Engineer: The target is adenylyl-sulfate kinase from Bacillales.

Target sequence: MSCVVWLTGLSGSGKTTIAYALHDALHKRGVVSFVIDGDKVRKGLNSDLGFSPADRQENVRRIGALAKLLMDDGVLPIVASISPQREDRDRVRRQIGEDKFIEVYVNCPIEVCEQRDPKGLYKKVRMGEIQQFTGIHQTYEAPLHPDLVIKSDQVSVDEAVQSILPRLCNQLA

Starting minibinder sequence: HMTLFERLWSMKGFRQFMNKVVKNALAYYSPKLAKRIAKTVLKAMKVTDPKVQDQVFNKAAKTVLNGLEEEDEDYYD

Structure prediction before any mutation:
Amino acid sequence: MSCVVWLTGLSGSGKTTIAYALHDALHKRGVVSFVIDGDKVRKGLNSDLGFSPADRQENVRRIGALAKLLMDDGVLPIVASISPQREDRDRVRRQIGEDKFIEVYVNCPIEVCEQRDPKGLYKKVRMGEIQQFTGIHQTYEAPLHPDLVIKSDQVSVDEAVQSILPRLCNQLA
Amino acid sequence: HMTLFERLWSMKGFRQFMNKVVKNALAYYSPKLAKRIAKTVLKAMKVTDPKVQDQVFNKAAKTVLNGLEEEDEDYYD
């Protein structure tokens, strides 16, 4: 009955845009959902964490715990987080439940992410102002068996949402 | 002496996050449901005192409804 949508991918891949568009689409279908935005949680829940691999592991753990609490309260969590380490996402999958964890790989080539650079972060990285940046200083480990791959450089946000929705049809009451 | 609520609300990151939580919830849901979502988020942040949770929700709701949210800072999670 309940599930979590987990959007993983590089900075600039479109995860957050897709997450909020999905939220709007679910609202129109009468489904209560909540977007857990990885950038926003670092301002409150995870404000003590940096960007080392260990800190990213703890960040993903805490986001997973919040998602679990929301799901158990009848709110469909939509996570938008780089979550670069495969084992960290896999731990959350096991805690949530294999059949409830919908892993969506938002696959955008890093060259396109950098060209788009919607937050100006890639420019700052190339100027040496930011370290520990996933895809440049740290490895991104793509899911081995995602429930869905979205080639976000090739599809619109609406097309992406439409591909996710069928995975959630049995969550509509 | 600052109360627990006053200490939490003085933290820019905490109030920006809670304002965003409440703004997004109120944009789509009744105040009752938005409050439930906010309290679940606060529970995850180990803010479990119901009176403090009510203070956070009420302050965030007032801020959001009056259009007084602060701008977000860039992050690279």

Analyst: Every structure and every effect on binding discussed here is a computational prediction, not a measurement.

Engineer: The first trial is Tyr76→Glu, in the binder's tail loop. The tyrosine lies against the target's Phe51, Leu121 and Ile130. What happens?

Analyst: Predicted affinity rises, and this becomes the current lead. Glu76 forms a salt bridge with target Arg56, rests against Ile82 and Phe133, and hydrogen-bonds to both the backbone and side chain of Thr134. Nearby, the backbone of binder Tyr75 gains a hydrogen bond to target Asp39, while binder Asp74 meets target Lys119 but also nears the like charge of Asp39. The new polar pairings probably outweigh that repulsion and the lost aromatic contacts.

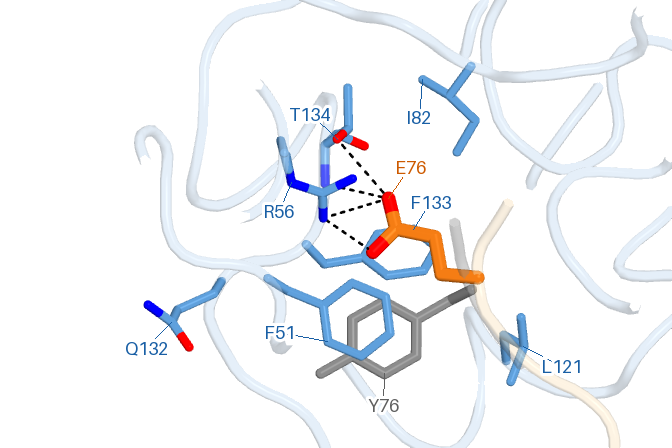
Tyr76→Glu, with the old side chain in gray, the new one in orange, and target residues including Phe51, Arg56 and Thr134 in blue. Only one of the repeated predictions is pictured each time, with dashes for its possible hydrogen bonds; a bond that most other predictions lack is treated as absent in the text.

Engineer: Binder Tyr29, in a loop, hydrogen-bonds to target His23 and the backbone of Ser33, and touches Val32. How does Tyr29→Val fare?

Analyst: Predicted affinity falls sharply, so the tyrosine stays. The calculation cannot place this variant reliably, which leaves no new contacts to describe. A short, branched valine presumably replaces neither the ring's reach nor its hydroxyl.

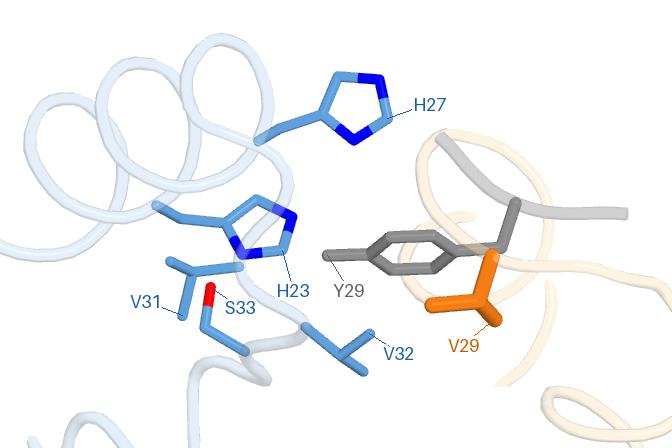
Tyr29→Val beside target His23, His27, Val32 and Ser33.

Engineer: In the binder's third helix, Thr40 sits against target Leu69 and Leu70 and hydrogen-bonds to Asp73. What does Thr40→Ile do?

Analyst: It is predicted to boost binding greatly, and it joins the current lead. Ile40 touches the same target residues, without the hydrogen bond. The likely explanation is that the leucines offer a greasy surface, and covering it with a larger nonpolar side chain is worth more than the threonine's polar link.

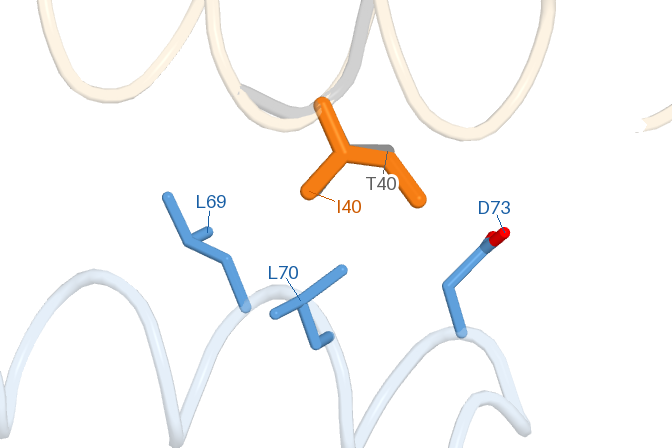
Thr40→Ile with target Leu69, Leu70 and Asp73.

Engineer: Ala38, on the same binder helix, has no consistent contact with the target. What about Ala38→Leu?

Analyst: Predicted affinity is essentially unchanged, and the replacement is not kept. Leucine finds no lasting partner either, so the extra nonpolar surface seems to be out of the target's reach.

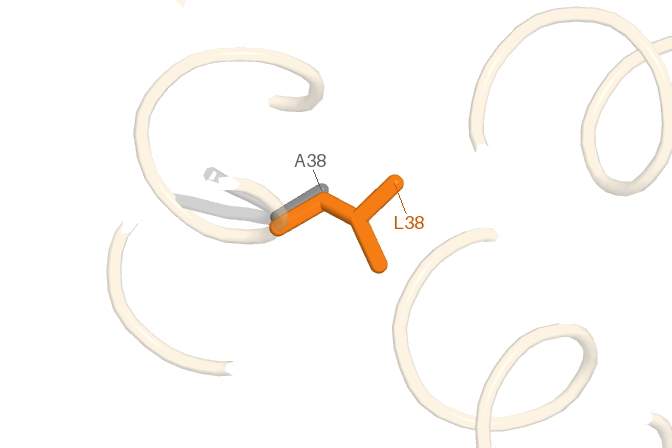
Ala38→Leu, with no target residue near enough to be drawn.

Engineer: The next trial is Tyr29→Leu. In the current lead, this tyrosine contacts target His23 and Val32 and hydrogen-bonds to the Ser33 backbone. What is the result?

Analyst: The replacement is strongly disfavored by the calculation and is dropped. No trustworthy bound arrangement emerges. Leucine is longer than valine, but it still lacks a flat ring and a hydroxyl, which suggests that hydrophobicity alone does not satisfy this site.

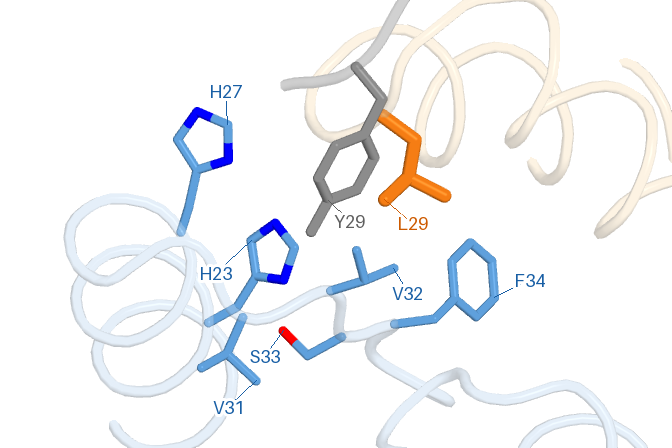
Tyr29→Leu near target His23, Val32, Ser33 and Phe34.

Engineer: Leu33, in the binder's third helix, leans on target Val32. How does Leu33→Asn come out?

Analyst: It is predicted to diminish binding severely, so Leu33 remains. Asparagine makes no stable target contact. Farther away, binder Met45 loses target Gly44, and binder Asp77 loses a hydrogen bond between its backbone and that of target Asp39. A polar amide is a poor partner for valine, and the distant losses hint that the leucine helps seat the whole binder.

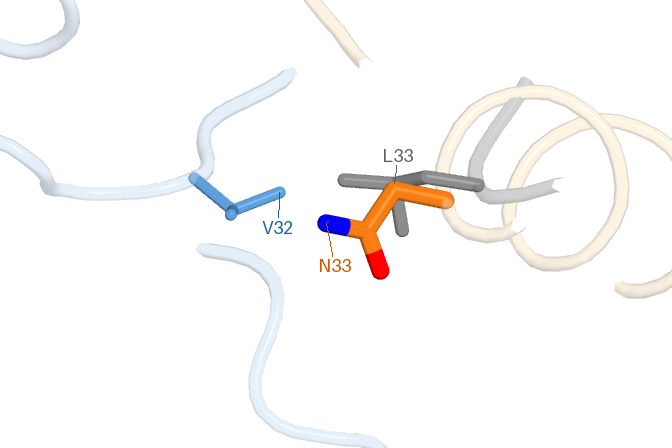
Leu33→Asn next to target Val32.

Engineer: In the binder's second helix, Lys20 lies against target Lys40. What comes of Lys20→Trp?

Analyst: It is computed to be favorable and is carried into the current lead. Trp20 keeps the contact with target Lys40, adds Phe34 and Asp37, and hydrogen-bonds to the target's Tyr20. Some contacts disappear elsewhere: binder Val41 with target Phe34, and binder Asp77 with target Ile82 and the Asp39 backbone. The gain plausibly comes from the broad indole covering more surface, along with the removal of a positive charge beside a target lysine.

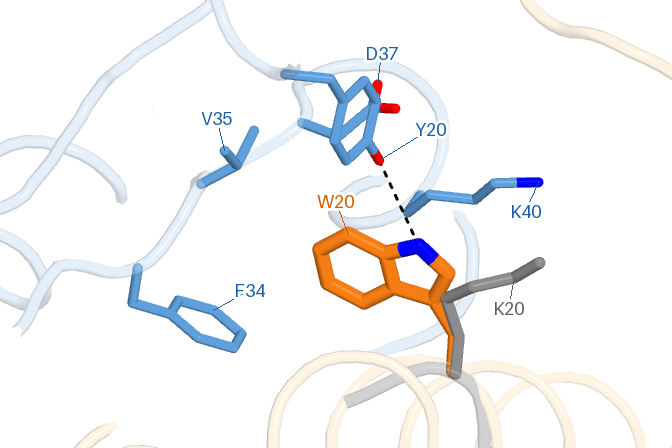
Lys20→Trp among target Tyr20, Phe34, Asp37 and Lys40.

Engineer: Its neighbor in the binder, Val21, also touches target Phe34. What does Val21→Tyr give?

Analyst: Predicted affinity falls steeply, and valine is retained. Tyr21 still touches Phe34 but gains no new partner, while binder Met45 loses target Gly44. The contacts alone do not explain so large a drop. The ring may be too bulky for the space that valine fills.

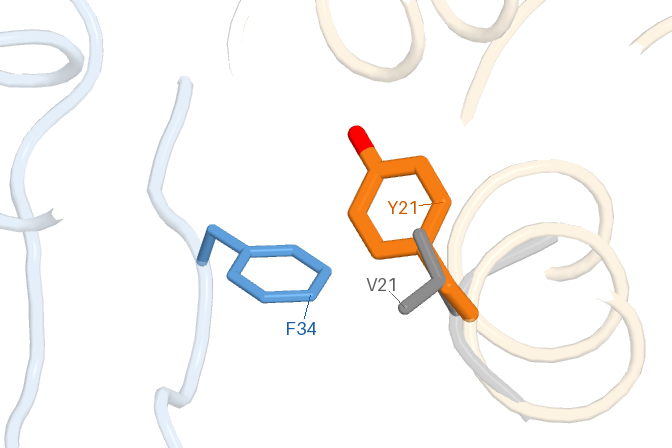
Val21→Tyr against target Phe34.

Engineer: In the binder's tail, Tyr75 lies along target Asp39, Arg42 and Lys43, and its backbone hydrogen-bonds to Asp39 and Lys119. What about Tyr75→Trp?

Analyst: The calculation finds little difference, so the current lead stands. Trp75 keeps the backbone bonds and the contacts with Asp39 and Lys43, and trades Arg42 for target Phe51. Either aromatic side chain appears to serve, perhaps because part of the grip here comes from the main chain.

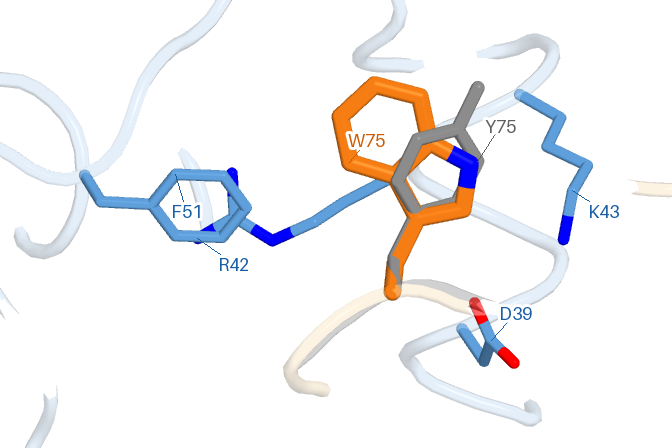
Tyr75→Trp with target Asp39, Arg42, Lys43 and Phe51.

Engineer: Binder Trp20 spans target Phe34, Asp37 and Lys40 and hydrogen-bonds to target Tyr20. How does Trp20→Tyr compare?

Analyst: Predicted binding holds about level, and tryptophan stays. The binder's new tyrosine still bonds to the target's Tyr20 and touches Phe34 and Lys40. It gives up Asp37 but adds a hydrogen bond to the backbone of target Val35, while binder Met45 loses target Gly44. The site seems to accept either large ring with a hydrogen-bonding group.

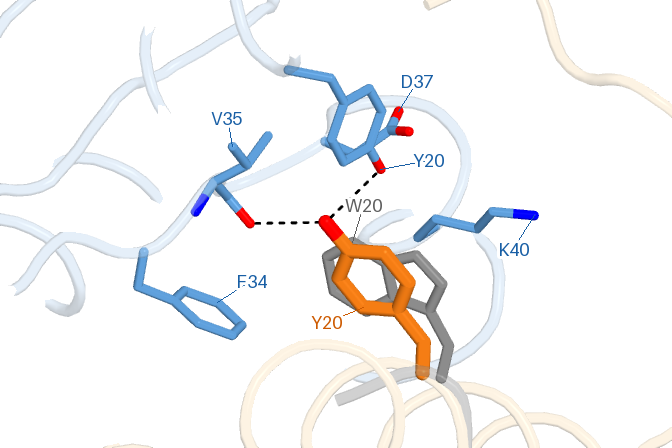
Binder Trp20→Tyr among target Tyr20, Phe34, Val35, Asp37 and Lys40.

Engineer: Met45, in the binder's third helix, covers target Gly44 and Leu45. What happens with Met45→Gly?

Analyst: The computed effect is roughly neutral, and the replacement is not adopted. Glycine only grazes Leu45. Since removing the whole side chain makes so little difference, its contacts probably contribute little. Losing the Gly44 contact is therefore unlikely to explain the drops with Leu33→Asn and Val21→Tyr.

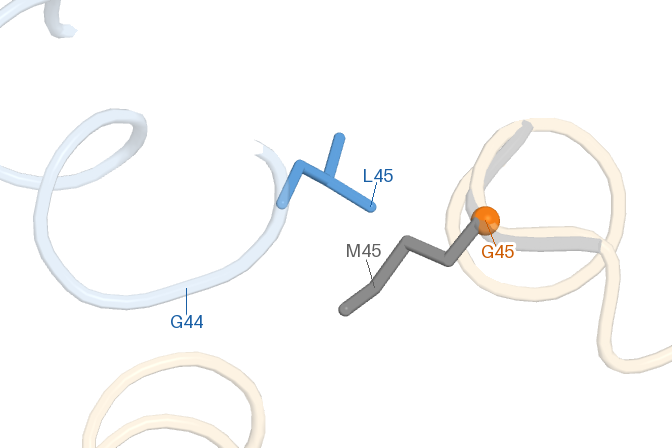
Met45→Gly beside target Gly44 and Leu45.

Engineer: Binder Ile40 rests on target Leu69, Leu70 and Asp73. What is predicted for Ile40→Tyr?

Analyst: It is computed to be highly unfavorable, so isoleucine stays. Tyr40 touches and hydrogen-bonds to Asp73 but leaves both leucines. Binder Val41 gains target Leu66, whereas binder Tyr28 stops resting against target Asp24, and binder Arg36 loses its bond to the target Asp73 backbone. Threonine and tyrosine both bond to that aspartate and both trail isoleucine, suggesting that a nonpolar fit against the leucines matters most.

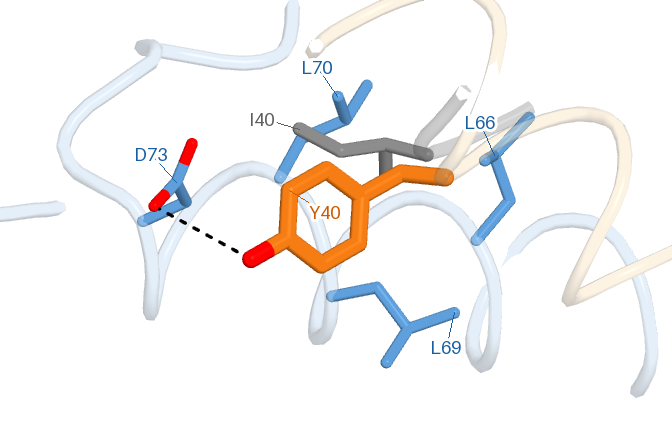
Ile40→Tyr with target Leu66, Leu69, Leu70 and Asp73.

Engineer: Tyr29→Ser replaces the binder residue that touches target His23 and Val32 and bonds to the Ser33 backbone. How does that trial go?

Analyst: Predicted affinity falls a long way, and the current lead is unchanged. Ser29 has no persistent target contact. Adjacent binder Tyr28 loses its hydrogen bond to target Asp24, although its backbone gains one to His27. Serine has a hydroxyl, but apparently on too short a side chain to reach the tyrosine's partners.

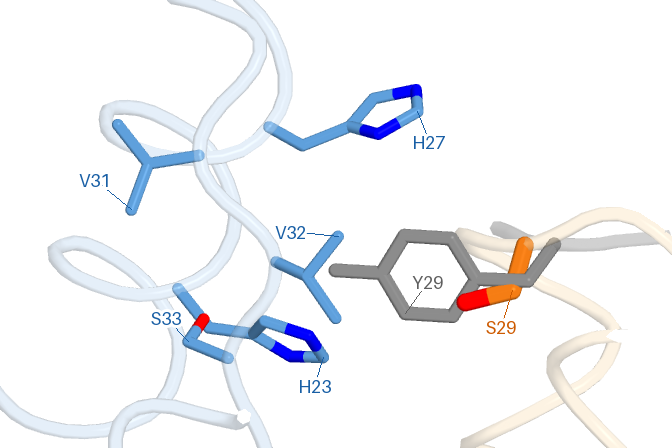
Tyr29→Ser near target His23, His27, Val32 and Ser33.

Engineer: And Tyr29→Met, starting from those same contacts with target His23, Val32 and Ser33?

Analyst: It is predicted to diminish binding, though not drastically, and is set aside. Methionine only brushes target Val32, Ser33 and Phe34. Binder Tyr28 again loses its bond to target Asp24, and binder Tyr75 loses target Arg42. A long, flexible chain may fill part of the ring's space better than valine, leucine or serine, but it does not reproduce the bond to Ser33.

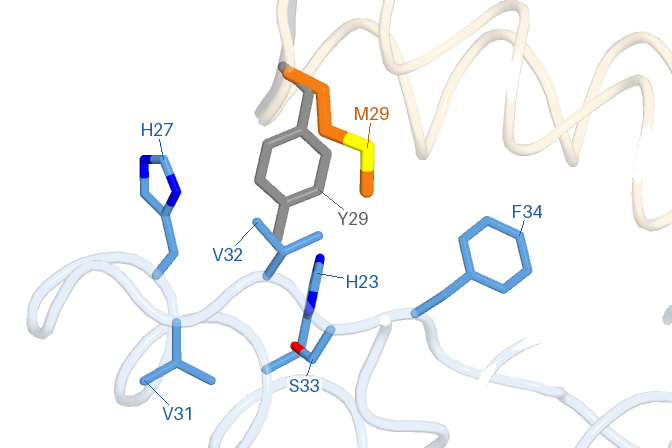
Tyr29→Met near target His23, Val32, Ser33 and Phe34.

Engineer: The binder's Glu73, in the tail loop, makes only glancing contact with target Lys43. What does Glu73→Asp do?

Analyst: Predicted affinity hardly moves, and glutamate is kept. Aspartate carries the same charge on a shorter chain and meets Lys43 just as lightly, so there is probably little interaction to alter.

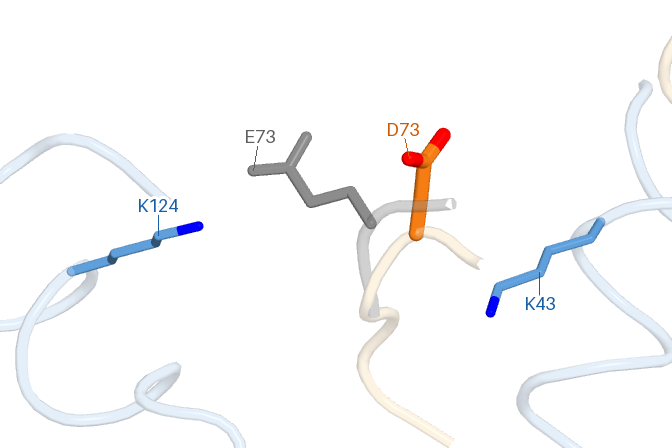
Binder Glu73→Asp with target Lys43 and Lys124.

Engineer: Binder Asp74 touches target Lys119 and sits near the like charge of target Asp39. How does Asp74→Tyr turn out?

Analyst: It is neither favored nor disfavored by the calculation, so Asp74 remains. Tyrosine keeps the Lys119 contact and removes the close pairing of negative charges. The backbone of binder Glu76 gains a hydrogen bond to target Arg42, while that of binder Tyr75 loses one to Lys119. These changes may simply cancel.

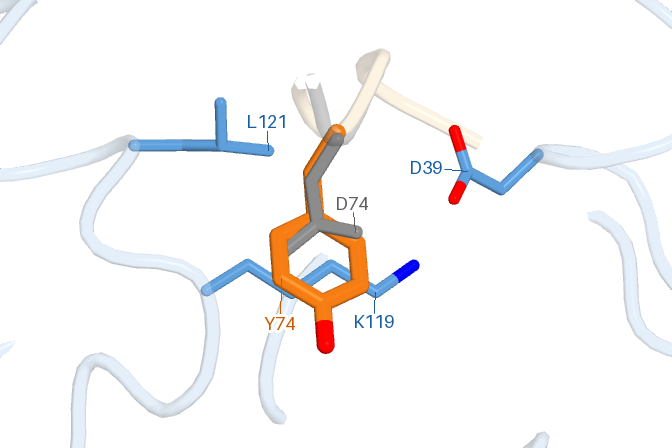
Asp74→Tyr beside target Asp39, Lys119 and Leu121.

Engineer: What about Glu73→Leu, at the binder position that skims target Lys43?

Analyst: Computed binding stays much the same, and the replacement is not carried forward. Leucine also just skims Lys43, and the backbone of binder Asp77 gains a hydrogen bond to target Asp39. With acidic and nonpolar side chains faring alike, charge at this position appears unimportant.

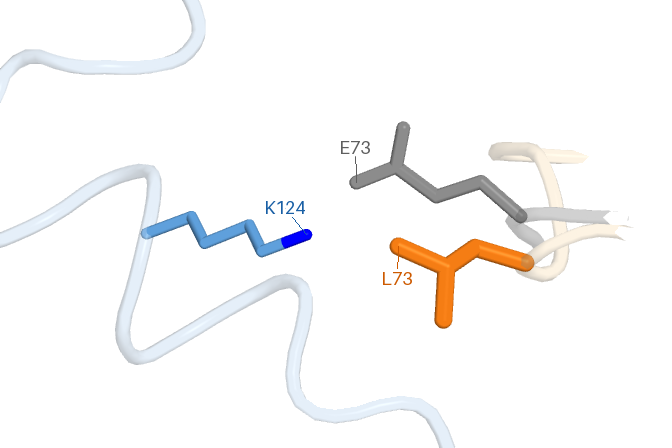
Glu73→Leu with target Lys124.

Engineer: Which design is best overall?

Analyst: The one carrying Lys20→Trp/Thr40→Ile/Tyr76→Glu. Its predicted binding is far better than that of the starting design, and its interface is modelled with confidence.

Final sequence: HMTLFERLWSMKGFRQFMNWVVKNALAYYSPKLAKRIAKIVLKAMKVTDPKVQDQVFNKAAKTVLNGLEEEDEDYED

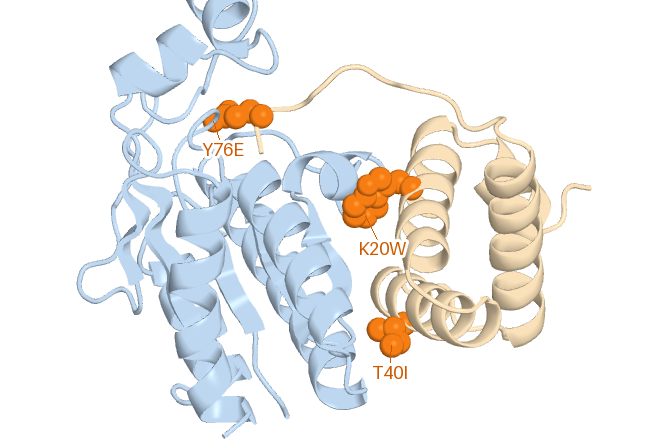
The whole final complex, with the target in pale blue, the binder in pale orange, and the side chains from Lys20→Trp/Thr40→Ile/Tyr76→Glu as orange spheres.

Engineer: So what does this target want from a binder?

Analyst: The predictions favor well-fitted nonpolar side chains on the binder's helices: Ile40 against target Leu69 and Leu70, Leu33 against target Val32, and a compact Val21 against target Phe34. They favor hydrogen-bonding aromatics as well, with tryptophan or tyrosine at binder position 20, and tyrosine at 29 to reach the target's Ser33 backbone. In the tail, they prefer glutamate at 76, paired with target Arg56 and Thr134.

The modelled interface also includes binder Phe17 against target Lys40 and Val41, binder Tyr28 bonded to target Asp24, and salt bridges from binder Arg36 and Asp77 to target Asp73 and Arg42, respectively, though no trial tests those positions.

The calculations argue against tyrosine's bulk at binder positions 21 and 40, a polar asparagine at 33, and giving up the ring at 29. The replacements tried at 38, 45, 73, 74 and 75 leave predicted affinity about where it is.